Side-chain substitutions in a nanobody directed at a DUF7661 protein

An acidic surface interspersed with hydrophobic side chains poses a double problem: a binder must cover the nonpolar groups without leaving nearby carboxylates short of water or polar partners. The site studied here, on a DUF7661 domain-containing protein from a Rhodocyclaceae bacterium, was of this kind. A loop presented D42, R44, P46, E48, V49 and P50, beside a helical stretch bearing W57, D60 and T61.

Target sequence: MAEPWRARFDLFGRLIEVVQSGSGAWAAYLLGNEGKRRLADDIRIPAEVPAEGLAAWLDDTFHEWATPRRPAVRRVDEGGS

Starting nanobody: QVQLQESGGGLVQSGGSLRLSCAASRNIDDLYAIGWYRQAPGNQRELVASITRHGFTNYVDSVKGRFTISRDIAENTVYLQMNSLNPEDTAVYYCKGNEFRRGKYDEYWGKGTQVTVSS

A model of the two together, with the target as the first chain:
């Protein structure tokens, strides 16, 4: 059985995981200390956003959280840090 | 508020083409994403195609290769080019735009345009 598509992002210092359901809907989770995960109710990703657009959507939507140390959203499960 | 107005629907023979237009009352760059949904009788409304302000596109599998979404920012209009239509594409097509700000999500819908594909 194929695993659902997922990716992790550094959302201006907040580590999140985005998972795509079998229906194509997105769910976002805040990742806490020691791998604890809870649904991020305030991160409502529209179905219109494809996987390759997730970082851009998160950056635009939450850009008020940007700081000089964290100026942009980064995907972090592809070796970025 | 944003108003969305669809046009270009109608009756077409199987194998034919139509182009739907969605005109926005404000600059479409103010919307994060804009797209097309459709609803056939007895079904739930489903996403057909979308484009984000960054140019990322999404298509439902059943229309890939046949439908193309595009936008004209100068005209504040989004288009859905529909080729190789078949009767299963018959539905009311709705334009949807959305905005997202931290803690607030707004969506805007057009009134819909009927597309009917005869066999």
């Amino acid at each position: 059985m194929a695993e659902p598509w997922r990716a992790r992002f550094d959302l201006f210092g907040r580590l999140i995981e985005v998972v795509q359901s079998g229906s194509g809907a997105w769910a976002a989770y805040l990742l806490g200390n020691e791998g604890k995960r809870r649904l991020a109710d305030d991160i409502r990703i529209p179905a219109e956003v494809p996987a390759e657009g997730l970082a851009a959507w998160l950056d635009d939507t939450f850009h008020e959280w940007a700081t000089p140390r964290r100026p942009a959203v980064r995907r972090v499960d592809e070796g970025g840090s | 508020q944003v108003q969305l107005q669809e046009s270009g629907g109608g009756l077409v023979q199987s194998g034919g083409s139509l182009r739907l237009s969605c005109a926005a009352s404000r600059n479409i760059d103010d919307l994060y994403a804009i797209g097309w949904y459709r609803q056939a009788p007895g079904n739930q409304r489903e996403l057909v195609a979308s484009i984000t302000r960054h140019g990322f596109t999404n298509y439902v599998d059943s229309v890939k290769g046949r439908f193309t979404i595009s936008r004209d920012i100068a005209e504040n209009t989004v288009y859905l080019q529909m080729n190789s239509l078949n009767p299963e594409d018959t539905a009311v097509y709705y334009c949807k735009g959305n905005e997202f700000r931290r803690g607030k999500y707004d969506e805007y819908w057009g009134k819909g345009t009927q597309v009917t594909v005869s066999s």

Residues are numbered sequentially along each chain, without an antibody numbering scheme. Each reported effect rests on a computed assessment of a predicted interface, and neither structures nor outcomes were measured. All substitutions were in the binder, and each mutant was built on and compared with the current lead, initially the starting nanobody.

The first mutant combined K96H and R102Y in CDR3, where K96 had formed a salt bridge with target E48 and R102 had rested against target F62. Predicted binding was diminished. No reliable pose emerged; removing two positive charges opposite an acidic surface may have been responsible, but their effects could not be separated.

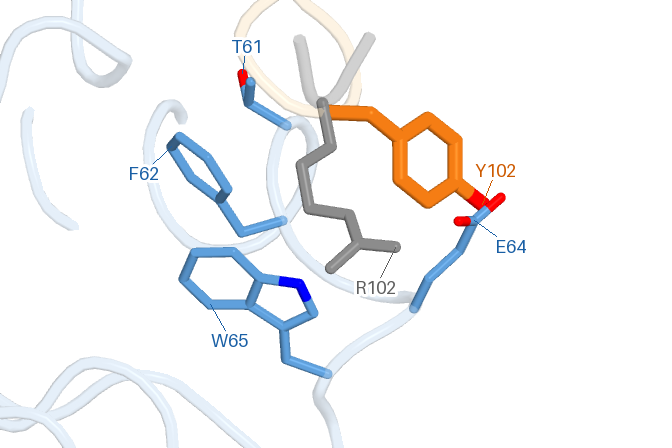
R102Y overlaid on the earlier pose near target T61, F62, E64 and W65, with the old side chain gray, the new one orange and target residues blue. Throughout, dashed lines are the polar contacts of just the one model drawn; a bond that most other predictions lack is treated as absent in the text.

F100T and Y105N replaced two CDR3 aromatics, F100 having lain against target R44, W57 and T61, and Y105 having grazed target P46. Following these substitutions, the complex showed greatly improved predicted binding, and the mutant became the current lead. T100 hydrogen-bonded to W57, both new residues contacted P46, and binder G103 gained a backbone hydrogen bond with target D42. Smaller side chains may have let the loop settle closer, although neither could be credited alone.

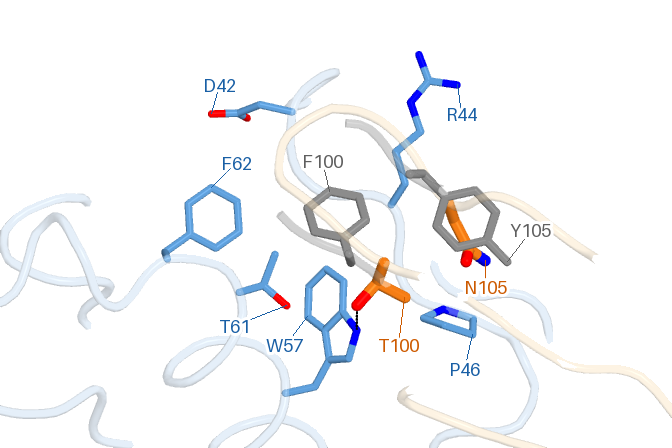
F100T and Y105N with target D42, R44, P46, W57, T61 and F62.

K104R altered a CDR3 residue that only brushed target R44. With it in place, the binder was expected to bind about equally well, and the lead was kept. Arginine preserved both the charge and the marginal contact.

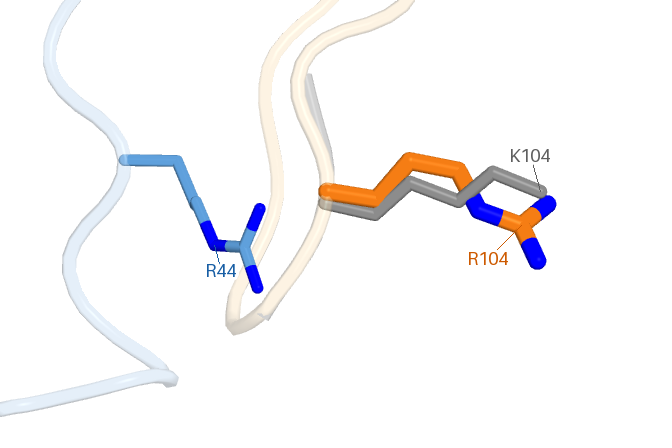
K104R beside target R44.

Y32T in CDR1 was examined with N58E in CDR2. Y32 had covered target V49, W57 and D60 and hydrogen-bonded to the W57 backbone, while N58 had skimmed target P50. Modelled binding was weakened. T32 scarcely reached W57 and D60, E58 lay against P50, and binder T100 lost its hydrogen bond to W57. The added carboxylate may have suited the acidic site poorly, but the pairing left the cause open.

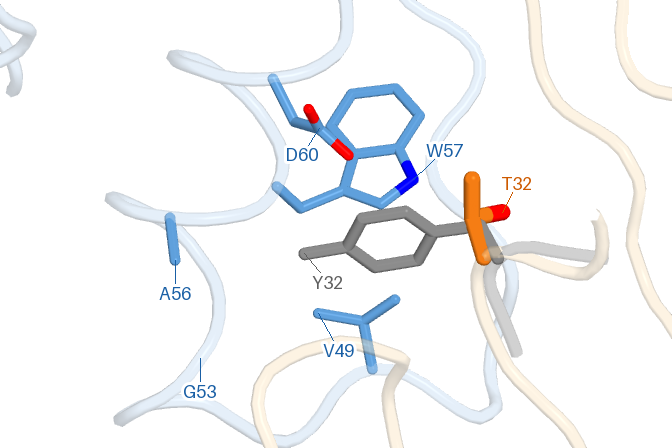
Y32T with target V49, G53, A56, W57 and D60.

R102N changed an arginine that, in the current lead, lay along target T61, F62, E64 and W65 and formed a salt bridge with E64. Following the substitution, predicted binding was severely impaired. Asparagine made only glancing contact with T61 and E64, and the bond between binder G103 and target D42 disappeared, suggesting that length and charge had helped anchor the loop.

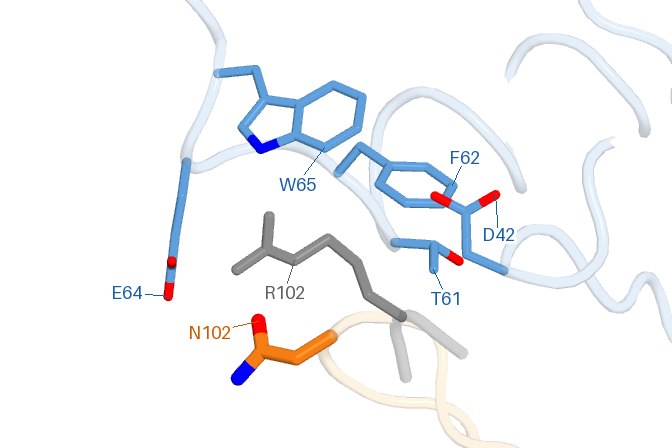
R102N with target D42, T61, F62, E64 and W65.

R102S placed serine at the same position opposite target E64. With it, the binder was expected to bind far worse. S102 hydrogen-bonded to E64 and made a backbone hydrogen bond with target T61, yet these apparently could not replace arginine's ion pair and broad contact.

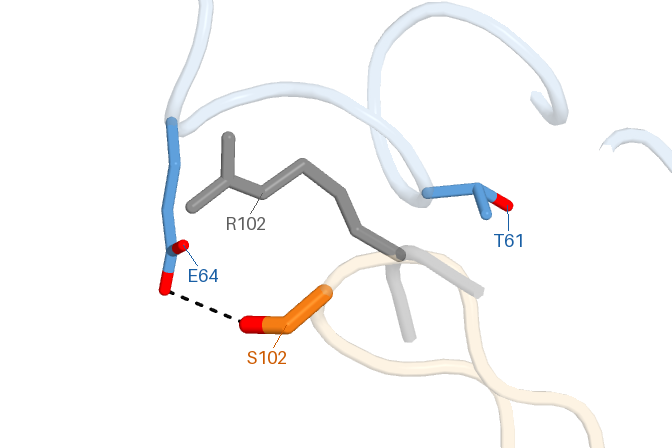
R102S near target T61 and E64, with the old binder overlaid on the new pose.

Y32V and I34R were tested together in CDR1, removing the tyrosine over target V49, W57 and D60 and an isoleucine without stable target contact. Computed binding was greatly diminished. The complex could not be placed with confidence. Position 34 usually points into a nanobody's core, where arginine could disturb the fold, although this mutant did not isolate that effect.

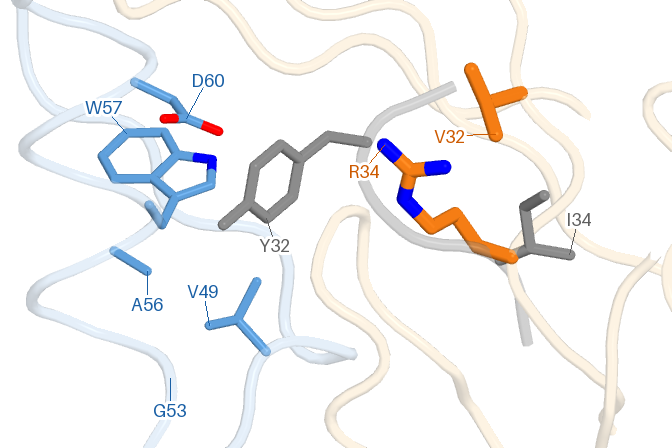
Y32V and I34R overlaid on the earlier pose, with target V49, G53, A56, W57 and D60.

R53Q neutralized a CDR2 residue that had formed a salt bridge with target D60. The resulting complex showed much poorer predicted binding. Glutamine hardly reached D60, and binder H54 lost contact with target A56, consistent with a positive charge helping to hold CDR2 against the helix.

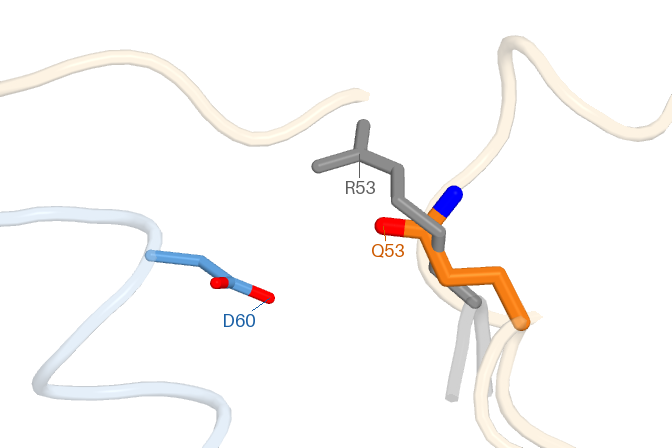
R53Q beside target D60.

N98E altered a CDR3 asparagine that had contacted target P46 and hydrogen-bonded to target E48. With glutamate in place, the binder was predicted to bind far worse. E98 still met P46 but brought its negative charge close to E48, making repulsion the likely cause.

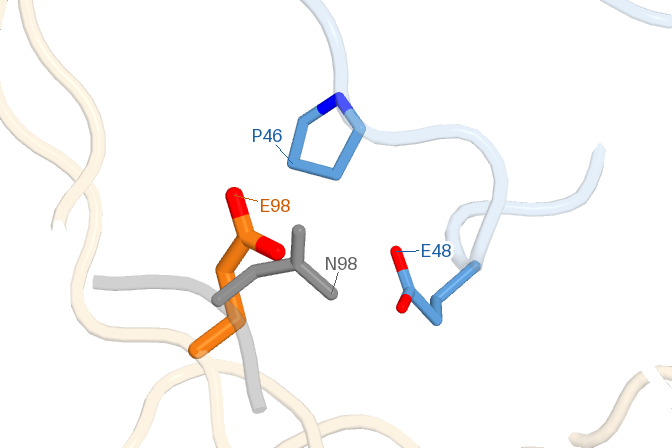
N98E with target P46 and E48.

I34V was examined with G103A. I34 had no lasting target contact, whereas G103 in CDR3 shared a backbone hydrogen bond with target D42. Predicted binding was reduced. V34 remained out of contact, and A103 lost the bond, only grazing target D42 and R44. Alanine may have restricted a backbone shape open to glycine, though a contribution from I34V could not be excluded.

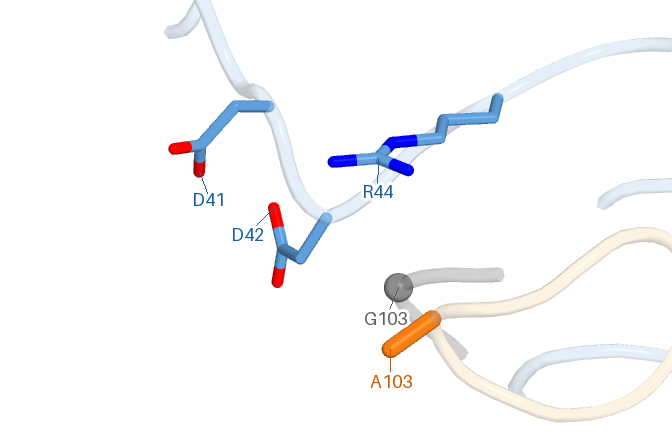
G103A with target D41, D42 and R44.

G35S added a side chain at a CDR1 position lightly touching target E48. Following it, modelled binding was severely impaired. Serine gained no useful contact, while binder N98 lost its hold on target P46 and E48, which suggested crowding.

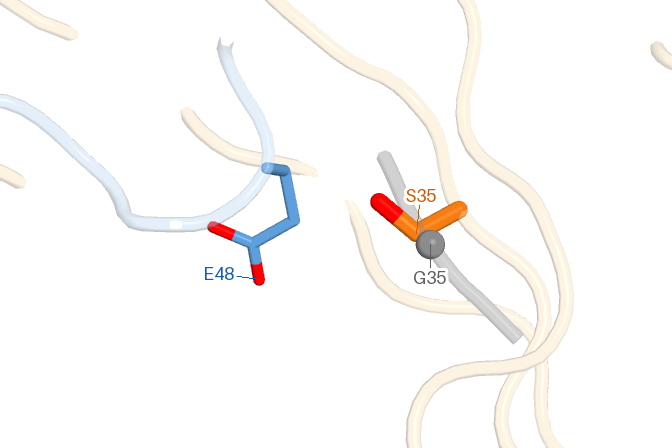
G35S beside target E48.

G35D put aspartate in place of the same glycine near target E48. With this substitution, the binder was expected to bind much more weakly. No dependable pose was obtained; charge repulsion may have compounded a lack of room.

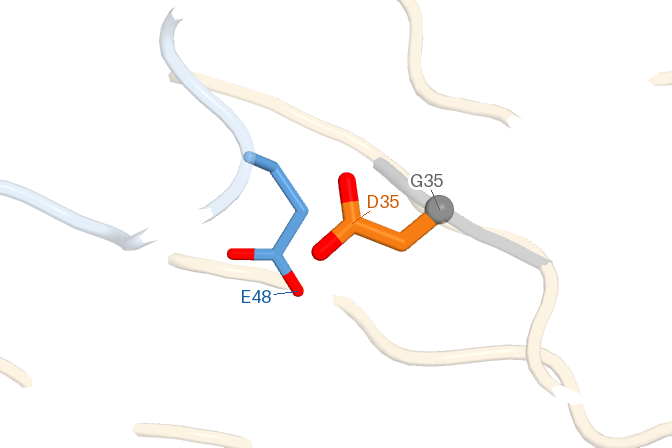
G35D overlaid on the earlier pose beside target E48.

K104P was then examined, replacing the lysine that brushed target R44. Predicted binding was sharply diminished. Proline made no stable contact, and binder R53, T100 and R102 lost interactions with target D60, W57 and W65, respectively. Since arginine had been tolerated, proline probably distorted the loop backbone, though the lost charge may also have mattered.

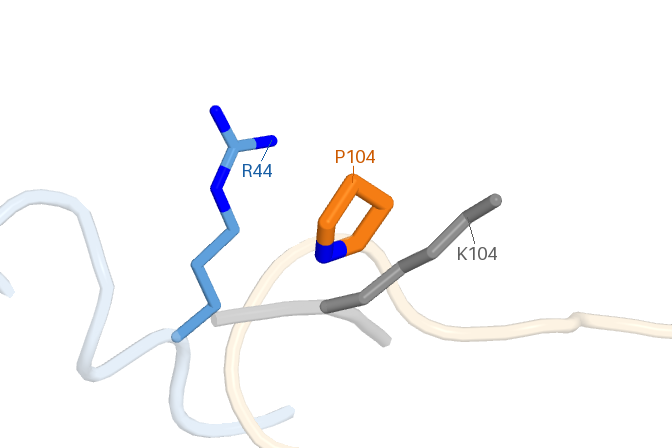
K104P beside target R44.

T100I changed the threonine that lay against target P46 and W57 and hydrogen-bonded to the latter. Following the substitution, the complex showed far weaker computed binding. Isoleucine contacted target W57 and T61 but lost P46 and the hydrogen bond, suggesting that a small polar residue fitted better.

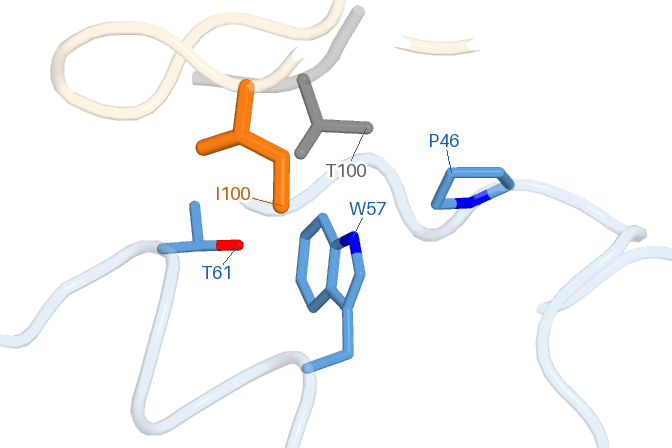
T100I with target P46, W57 and T61.

N105K replaced the asparagine resting on target P46. With lysine there, the binder was predicted to bind far worse. No trustworthy pose remained to explain this, although repulsion from the nearby target R44 was one possibility.

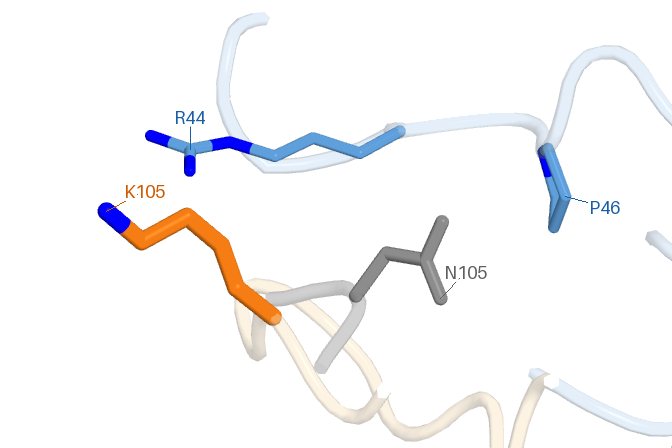
N105K overlaid on the earlier pose, with target R44 and P46.

N98V was examined at the asparagine that touched target P46 and hydrogen-bonded to target E48. Predicted binding was enhanced, and this mutant became the current lead. Valine kept the P46 contact and binder N105 gained a hydrogen bond to the target R44 backbone, although the bond to E48 and the salt bridge from binder R53 to target D60 were lost. A compact nonpolar group plausibly suited the proline ring while avoiding the repulsion seen with glutamate.

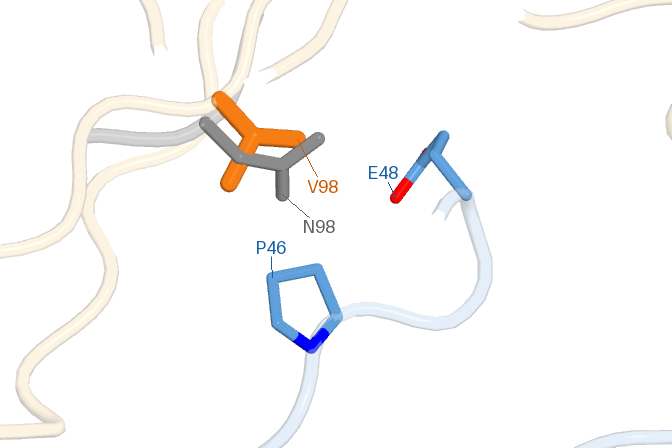
N98V with target P46 and E48.

Y32S removed the ring that covered target V49, W57 and D60, along with its hydrogen bond to the W57 backbone. Following it, the complex showed improved predicted binding, and the substitution was retained. Serine only skirted target P46 and W57, but binder R53 regained its salt bridge with D60 and binder T100 met target T61. The vacated space may have let neighbouring loops settle. Threonine and valine had been tried here only alongside other substitutions and before N98V, so their poorer outcomes did not establish a need for tyrosine.

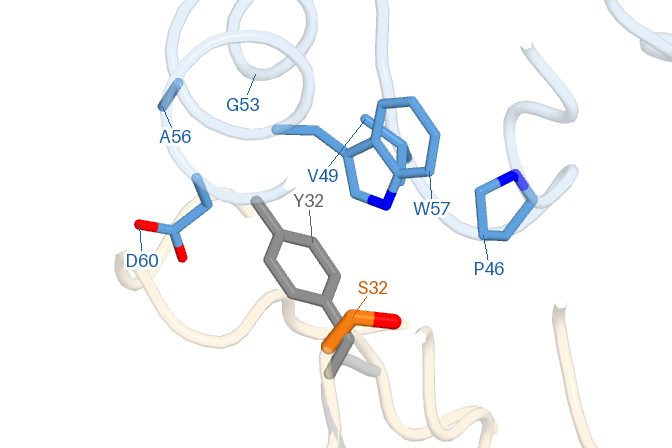
Y32S with target P46, V49, G53, A56, W57 and D60.

This mutant, carrying Y32S, N98V, F100T and Y105N, was the best design overall, with a confidently modelled interface and far better predicted binding than the starting nanobody.

Final nanobody: QVQLQESGGGLVQSGGSLRLSCAASRNIDDLSAIGWYRQAPGNQRELVASITRHGFTNYVDSVKGRFTISRDIAENTVYLQMNSLNPEDTAVYYCKGVETRRGKNDEYWGKGTQVTVSS

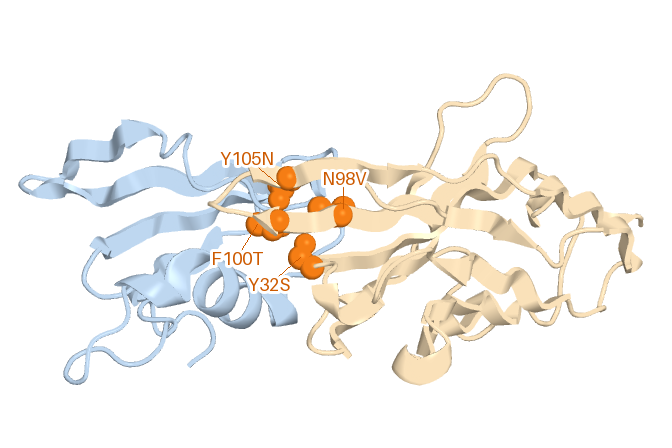
The final complex, with the target pale blue, the binder pale orange and side chains differing from the start as orange spheres.

Taken together, the predictions favored a binder that surrounded target E48 with K96 as a counter-charge, Y37 and S50 as hydrogen-bond partners and L47 as nonpolar cover, while G35 left room. Along the helix they favored a positive residue at binder position 53 opposite target D60, with binder H54 and F56 covering the adjacent surface, though these two were never varied. Compact side chains were preferred elsewhere in the binder: valine at 98 against target P46, threonine at 100 against target W57 and T61, asparagine at 105 by the target R44 backbone, and serine at 32. Arginine at 102 was favored over shorter neutral residues, although it was not among the final model's principal contacts, and glycine at 103 appeared worth keeping. The predictions disfavored acidic groups near target E48, either side chain tried at binder position 35, isoleucine at 100, proline at 104 and lysine at 105.